# A nanobody against a leucine-rich repeat protein from Nostocales

The surface this nanobody covers is mostly helical, with hydrophobic side chains lying among polar and charged ones. It belongs to a leucine-rich repeat domain-containing protein from Nostocales, and the sequence may represent just one domain.

Target: MTEAELLQVIEKAARDGVTKLDLRFNQLSSLPAEIGQLTNLKILRLRGNPLPIPPEILDRPKPGDVKKILNFYFLLQ

Starting nanobody: QVQLQESGGGLVQAGESLRLSCAASGGTVSNYVMGWFRQAPGKEREFVASIFAGDGDTYAMDFVKGRFTISRDNSKNTLYLQMNSLKPEDTAVYYCAAVGEISTRGRIRWKTYWGQGTQVTVSS

Predicted structure:
């Protein structure tokens, strides 16, 4: 998935008010700041992407873990 | 807005211990993902350890695992880094950081707050 494609997915997810977003196995090396448009998101699945996040943090599909994952990711940026 | 002030750095000999403190104001430490970073002369700043908002779960890089412990005291609104078995390679300026969410016009944005740093020097 390209950055442009990811931005389109995020924009649609924001319009639809989605609570779950599955981005597993998309060859993502970064997350765009636009992910912050997903204010209703409860579950974010990122397994199988070359993100700069430890696997034990990245593979947390629990409610509430979206905030933990994203805040940790942006701490490192 | 959150303000962070590090203290507790100094000169020590290899094998000794230090505890760094990061006093926070303008925000509650348990509401932020907080971390310690360090920068040695001529090197890029590197992540050391973090403590998560809420539950206080922690993560530390392998190069300090078993030697450094991050913690917080919510009653004192302070983050700590306990550094044991110090090595000359640990010589650096240590920075406290906090990241929080800011809601602007219904969007989440991330804001990172930095302290000014405290020098740790570990001699032979």

All structures and binding effects here come from computation rather than measurement. Residues are numbered sequentially along each chain, not by an antibody scheme. Each variant changes the running best binder, initially the starting nanobody.

1. Suppose G35Q and F52L are introduced: what happens to binding? It likely weakens greatly. The binder's Phe52, in CDR2, rests against the target's Ile57, Lys68 and Phe72, while Gly35 in CDR1 grazes target Leu75. The variant has no reliable pose, so a lost aromatic ring and crowding by glutamine are only possible explanations.

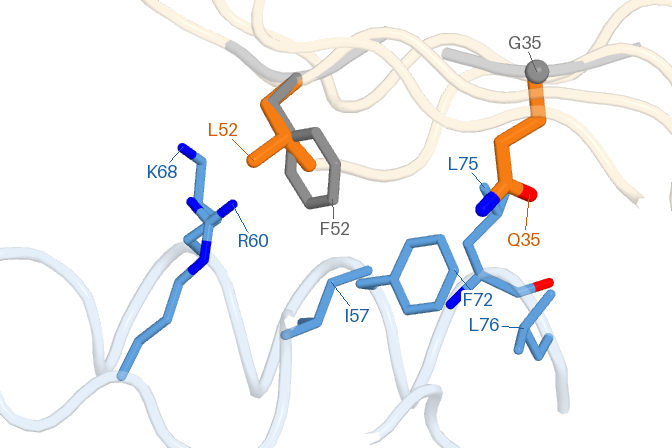
F52L and G35Q overlaid on the earlier pose near target Ile57, Lys68, Phe72 and Leu75, with old side chains gray, new ones orange and target residues blue. Dashes in these pictures mark polar contacts in a single prediction; some don't hold up in repeat predictions, and the text doesn't count them.

2. What is the expected affinity change for M34R, E101L and W110Q? A large decrease. In CDR3, Trp110 spans the target's Ile35, Gly36, Leu70 and Phe74 and hydrogen-bonds to Asn71. Binder Glu101 also meets that asparagine, while Met34 in CDR1 brushes target Leu75. No dependable pose remains. Glutamine probably cannot replace tryptophan's broad surface, though any of the changes could contribute.

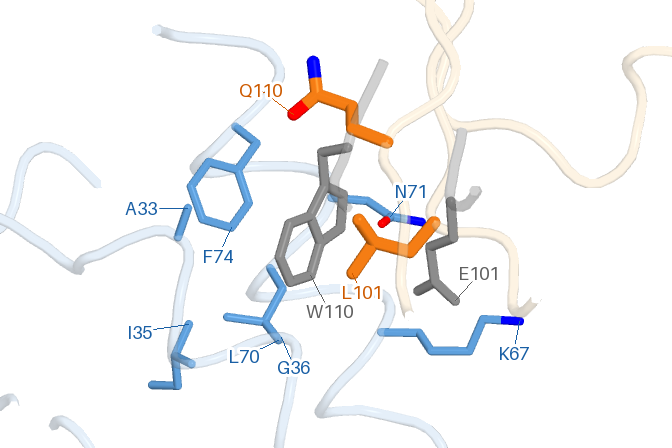
W110Q and E101L beside target Ile35, Gly36, Leu70, Asn71 and Phe74.

3. Do Y59F, E101T and W110D give better affinity than the running best has? No, predicted affinity is far poorer, and the binder's placement becomes uncertain. Tyr59 in CDR2, which lies against target Pro54, Glu56, Ile57 and Phe72, loses only its hydroxyl. Putting a charge in Trp110's largely hydrophobic site looks more disruptive, but its effect is not isolated.

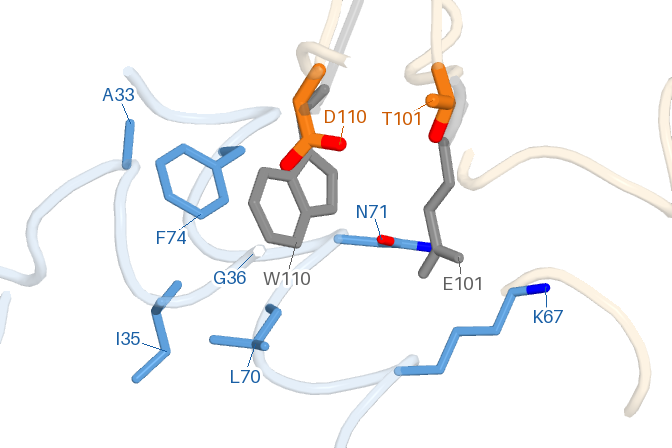
W110D and E101T overlaid on the earlier pose near target Ile35, Leu70, Asn71 and Phe74.

4. What is the binding consequence of F52Y, D55E and R107T? Sharply reduced binding is predicted. The binder's Tyr52 keeps target Lys68 and Phe72 but loses Ile57. Nearby in CDR2, Glu55 drops the salt bridge that Asp55 makes with target Lys68. Thr107 in CDR3 meets target Gln37 as arginine does, so the CDR2 losses seem the likelier cause.

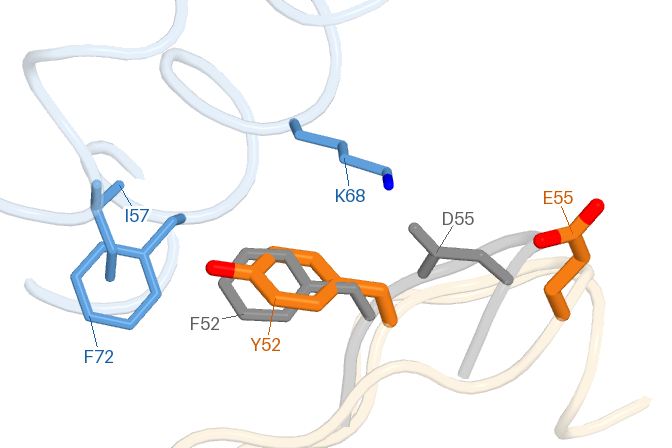
F52Y and D55E with target Ile57, Lys68 and Phe72.

5. Should F52L with R107T be avoided? Yes, modelled binding drops. The binder's Thr107 contacts target Gly36 as well as Gln37, but its Leu52 reaches only target Lys68 and Phe72. Both leucine and tyrosine thus lose target Ile57, suggesting that phenylalanine's shape matters as well as its hydrophobicity.

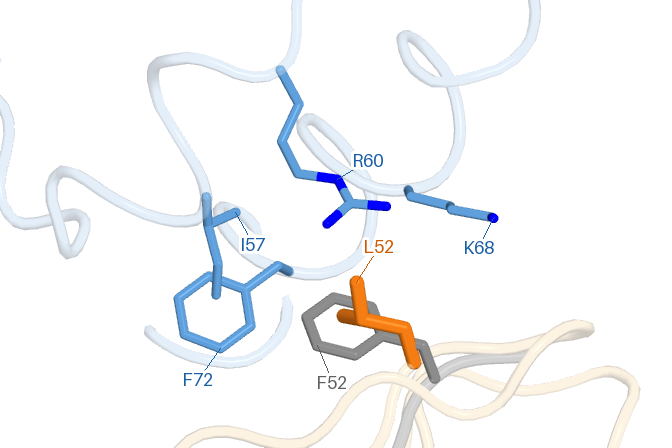
F52L among target Ile57, Arg60, Lys68 and Phe72.

6. Can the Y59E, T112D variant out-bind the running best? No, it is predicted to fall far short, with no trustworthy pose. Glutamate replaces the binder ring that covers target Pro54, Ile57 and Phe72, and may be repelled by target Glu56. Thr112 in CDR3 only skims target Phe74, although a charge there could also be costly.

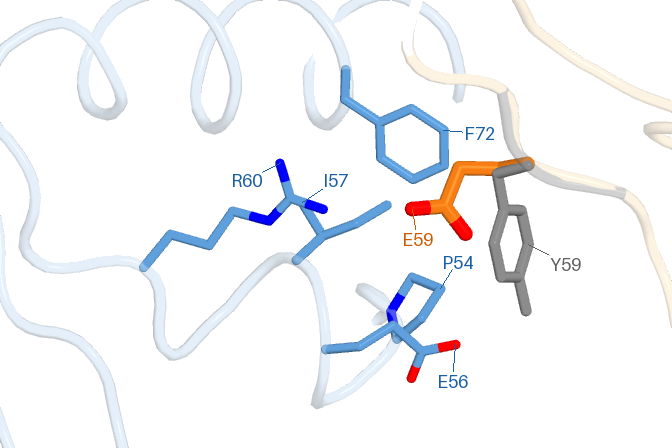
Y59E overlaid on the earlier pose near target Pro54, Glu56, Ile57 and Phe72.

7. Suppose M34Y, G35F and Y59H go in together: how does binding respond? It probably weakens severely. Two bulky rings enter CDR1 where the original residues scarcely reach target Leu75, and a smaller, more polar histidine replaces the binder's Tyr59. Crowding and poorer packing are plausible, but there is no settled pose to check.

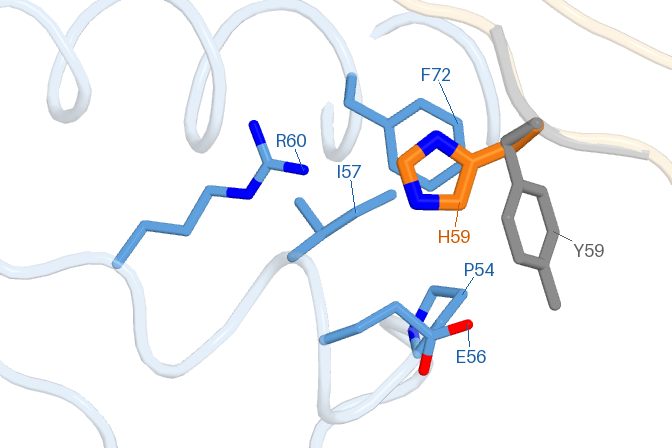
Y59H overlaid on the earlier pose beside target Pro54, Glu56, Ile57 and Phe72.

8. What affinity change is expected from E101D and G106A? A large decrease. In CDR3, Glu101 rests on target Asn71, whereas Asp101 makes no steady contact. The binder's Ala106 grazes target Thr39 just as glycine does. Aspartate may be too short, or alanine may restrict the loop; the contacts alone hardly explain so large a loss.

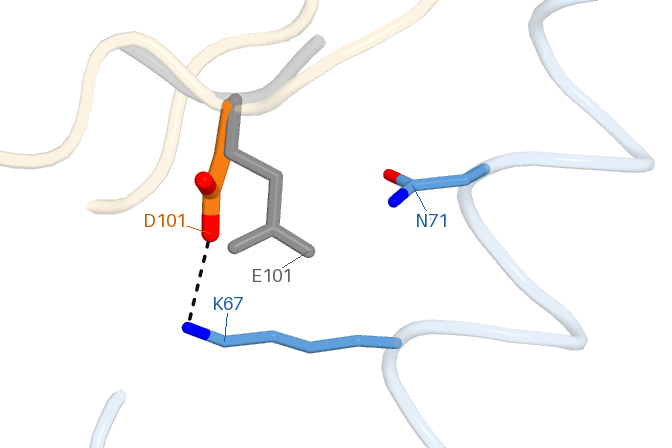
E101D with target Lys67 and Asn71.

9. Do F52T and I108T improve on the running best's affinity? No, computed affinity is much poorer. Ile108 in CDR3 sits against target Gly36 and Thr39, and forms a backbone-to-backbone hydrogen bond with that glycine. Threonine offers less hydrophobic surface both here and at binder position 52, which may be why no convincing pose emerges.

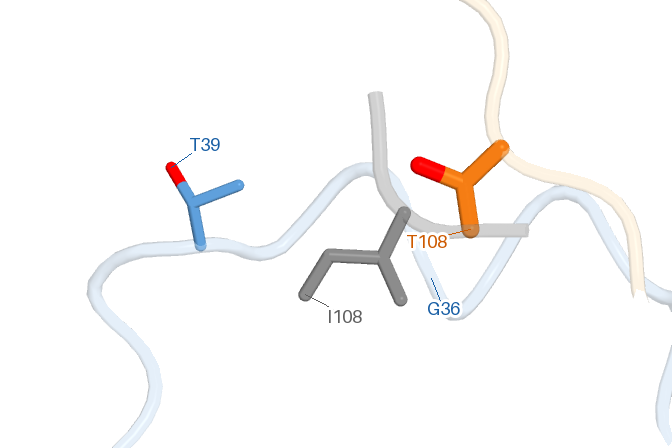
I108T beside target Gly36 and Thr39.

10. What do V99L and S103R mean for binding? Enhanced binding is predicted, and this variant becomes the running best. In CDR3, Leu99 keeps valine's contacts with target Asn71 and Leu75 and adds Phe74, while the binder's Arg103 gains a light touch on target Thr39. Elsewhere, the backbone of binder Thr58 gains a hydrogen bond to target Arg60, and some packing on target Asn71 and Phe72 is lost. Leucine's longer reach plausibly helps, though the changes are not tested separately.

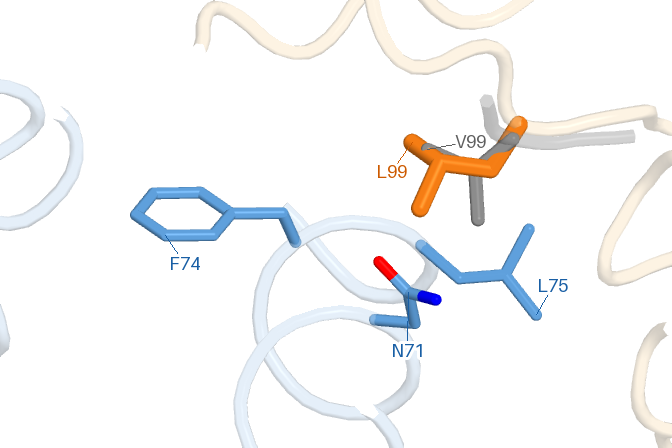
V99L with target Asn71, Phe74 and Leu75.

11. Should the combination of F52L, Y59N and I108L be avoided? Yes, predicted binding drops steeply, leaving no clear pose. The binder gives up both CDR2 rings that cover target Ile57 and Phe72, and reshapes the side chain beside target Gly36 and Thr39. The lost aromatic surface is a reasonable suspect.

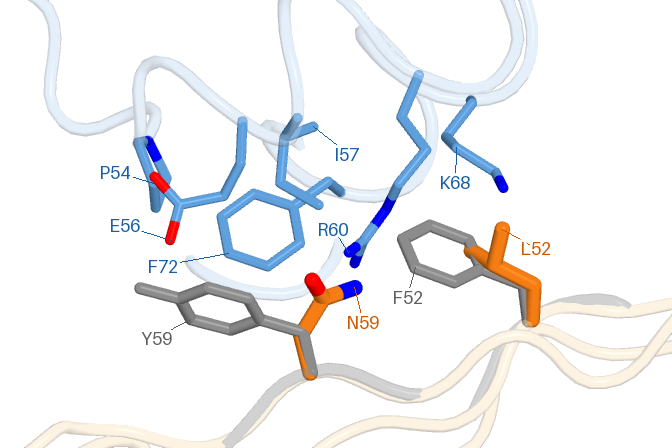
Y59N and F52L overlaid on the earlier pose near target Pro54, Ile57, Lys68 and Phe72.

12. Can F52I with Y59S out-bind the running best? No, it falls far short in the prediction, again without a reliable pose. This time only the binder's two rings change, which strengthens the inference that the patch around target Ile57 and Phe72 favors broad aromatic partners.

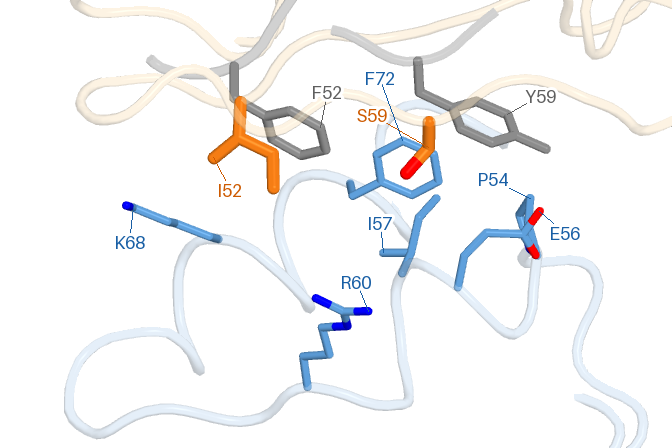
Y59S and F52I with target Pro54, Glu56, Ile57, Lys68 and Phe72.

13. Suppose the binder takes V33M and G106D: what happens to binding? It likely improves, and both changes carry forward. Val33 in CDR1 meets only target Asn71, whereas methionine also reaches Phe72 and Leu75. The binder's Asp106 makes only glancing contacts, adding target Gly36 and Gln37 to Thr39. A long, flexible side chain filling out the hydrophobic patch is the more plausible source of the gain.

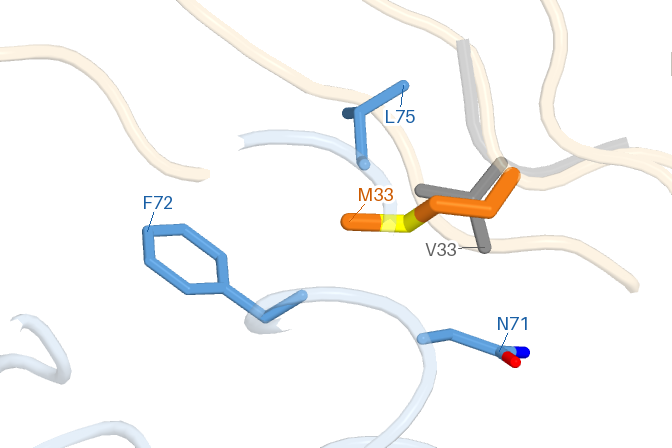
V33M with target Asn71, Phe72 and Leu75.

14. What is the expected affinity change for D57E and D106G? None to speak of, so the running best stays. In CDR2, Glu57 preserves aspartate's salt bridges to target Arg60 and Lys68, while the binder's restored Gly106 brushes only target Thr39. Binder Thr58 loses its hydrogen bond to target Arg60, and binder Arg107 gains one to the backbone of target Ala33, perhaps an even trade.

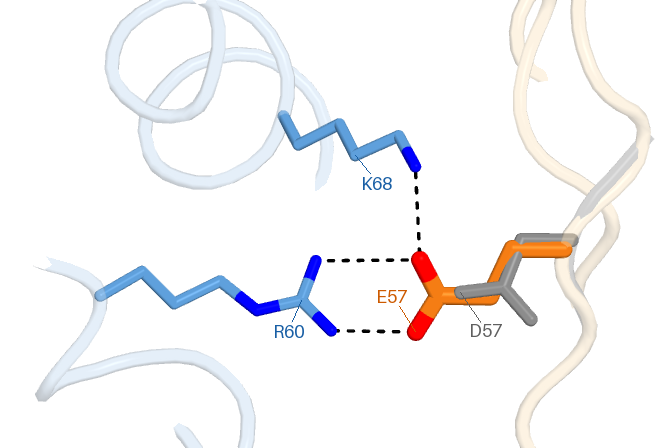
D57E beside target Arg60 and Lys68.

15. Do D57E, G100H and R105E give better affinity than the running best has? Yes, predicted affinity is better, and all three are kept. The binder's Glu57 again pairs with target Arg60 and Lys68. In CDR3, position 100 has no steady contact and position 105 merely grazes target Thr39, both before and after. Binder Phe37 loses target Leu76, and binder Thr58 loses its hydrogen bond. These contacts do not explain the gain.

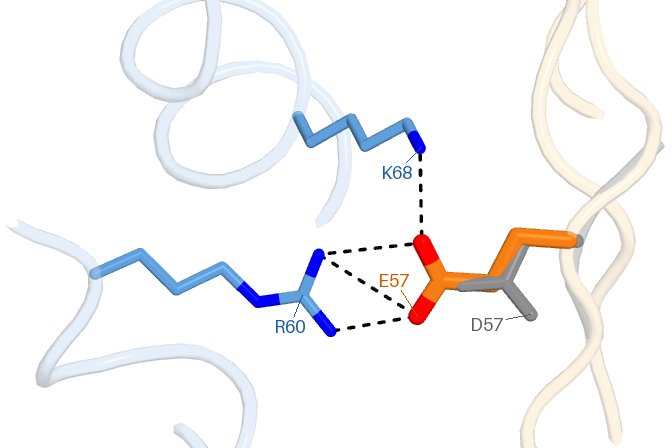
D57E with target Arg60 and Lys68.

16. What is the binding consequence of D55E, E57S and D106S? Modelled binding is essentially unaltered, and the changes are not kept. The binder's Ser57 gives up both salt bridges, but its Glu55 holds the one to target Lys68, unlike in variant 4. Binder position 106 stays at the fringe, near target Gln37 and Thr39. One acidic partner for the lysine may be enough here.

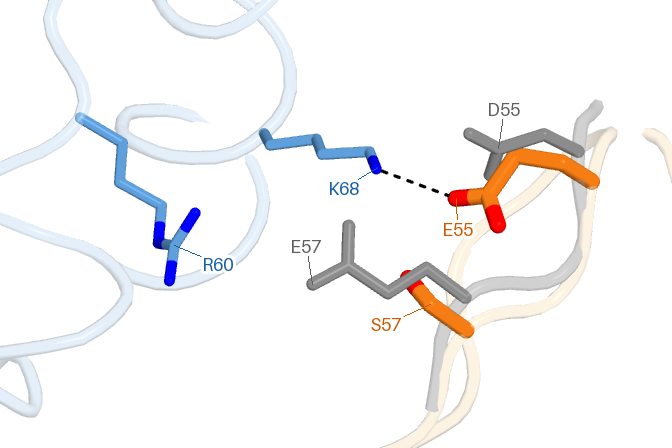
E57S and D55E with target Arg60 and Lys68.

The best design overall is variant 15, which carries V33M, D57E, V99L, G100H, S103R, R105E and G106D. It is predicted to bind far better than the start, with a confidently modelled interface.

Final nanobody: QVQLQESGGGLVQAGESLRLSCAASGGTVSNYMMGWFRQAPGKEREFVASIFAGDGETYAMDFVKGRFTISRDNSKNTLYLQMNSLKPEDTAVYYCAALHEIRTEDRIRWKTYWGQGTQVTVSS

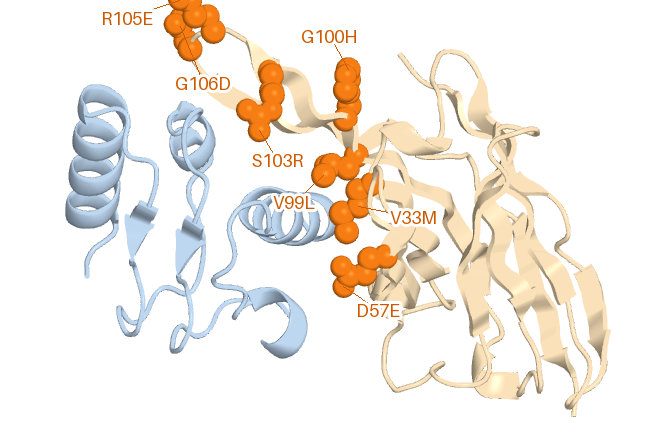
The whole final complex, with the target pale blue, the binder pale orange and side chains that differ from the start as orange spheres.

So what does this target want? The predictions favor aromatic cover for its hydrophobic surface: binder Phe52 and Tyr59 over target Ile57 and Phe72, and binder Trp110 across target Ile35, Leu70 and Phe74. The framework's Phe37 and Phe47 extend that cover, while binder Ile108 holds target Gly36 through packing and a backbone bond. Longer nonpolar side chains, methionine at binder position 33 and leucine at 99, accompany gains around target Phe72, Phe74 and Leu75.

Among polar contacts, the predictions favor an acidic CDR2 residue within reach of target Lys68, though binder position 57 appears tolerant. They also favor keeping binder Glu101, which in the final design forms a salt bridge with target Lys67 and a hydrogen bond with target Asn71. They disfavor smaller or more polar replacements for the binder's Phe52, Tyr59 and Trp110, and bulky substitutions at its positions 34 and 35, with the caution that each was tried alongside other changes.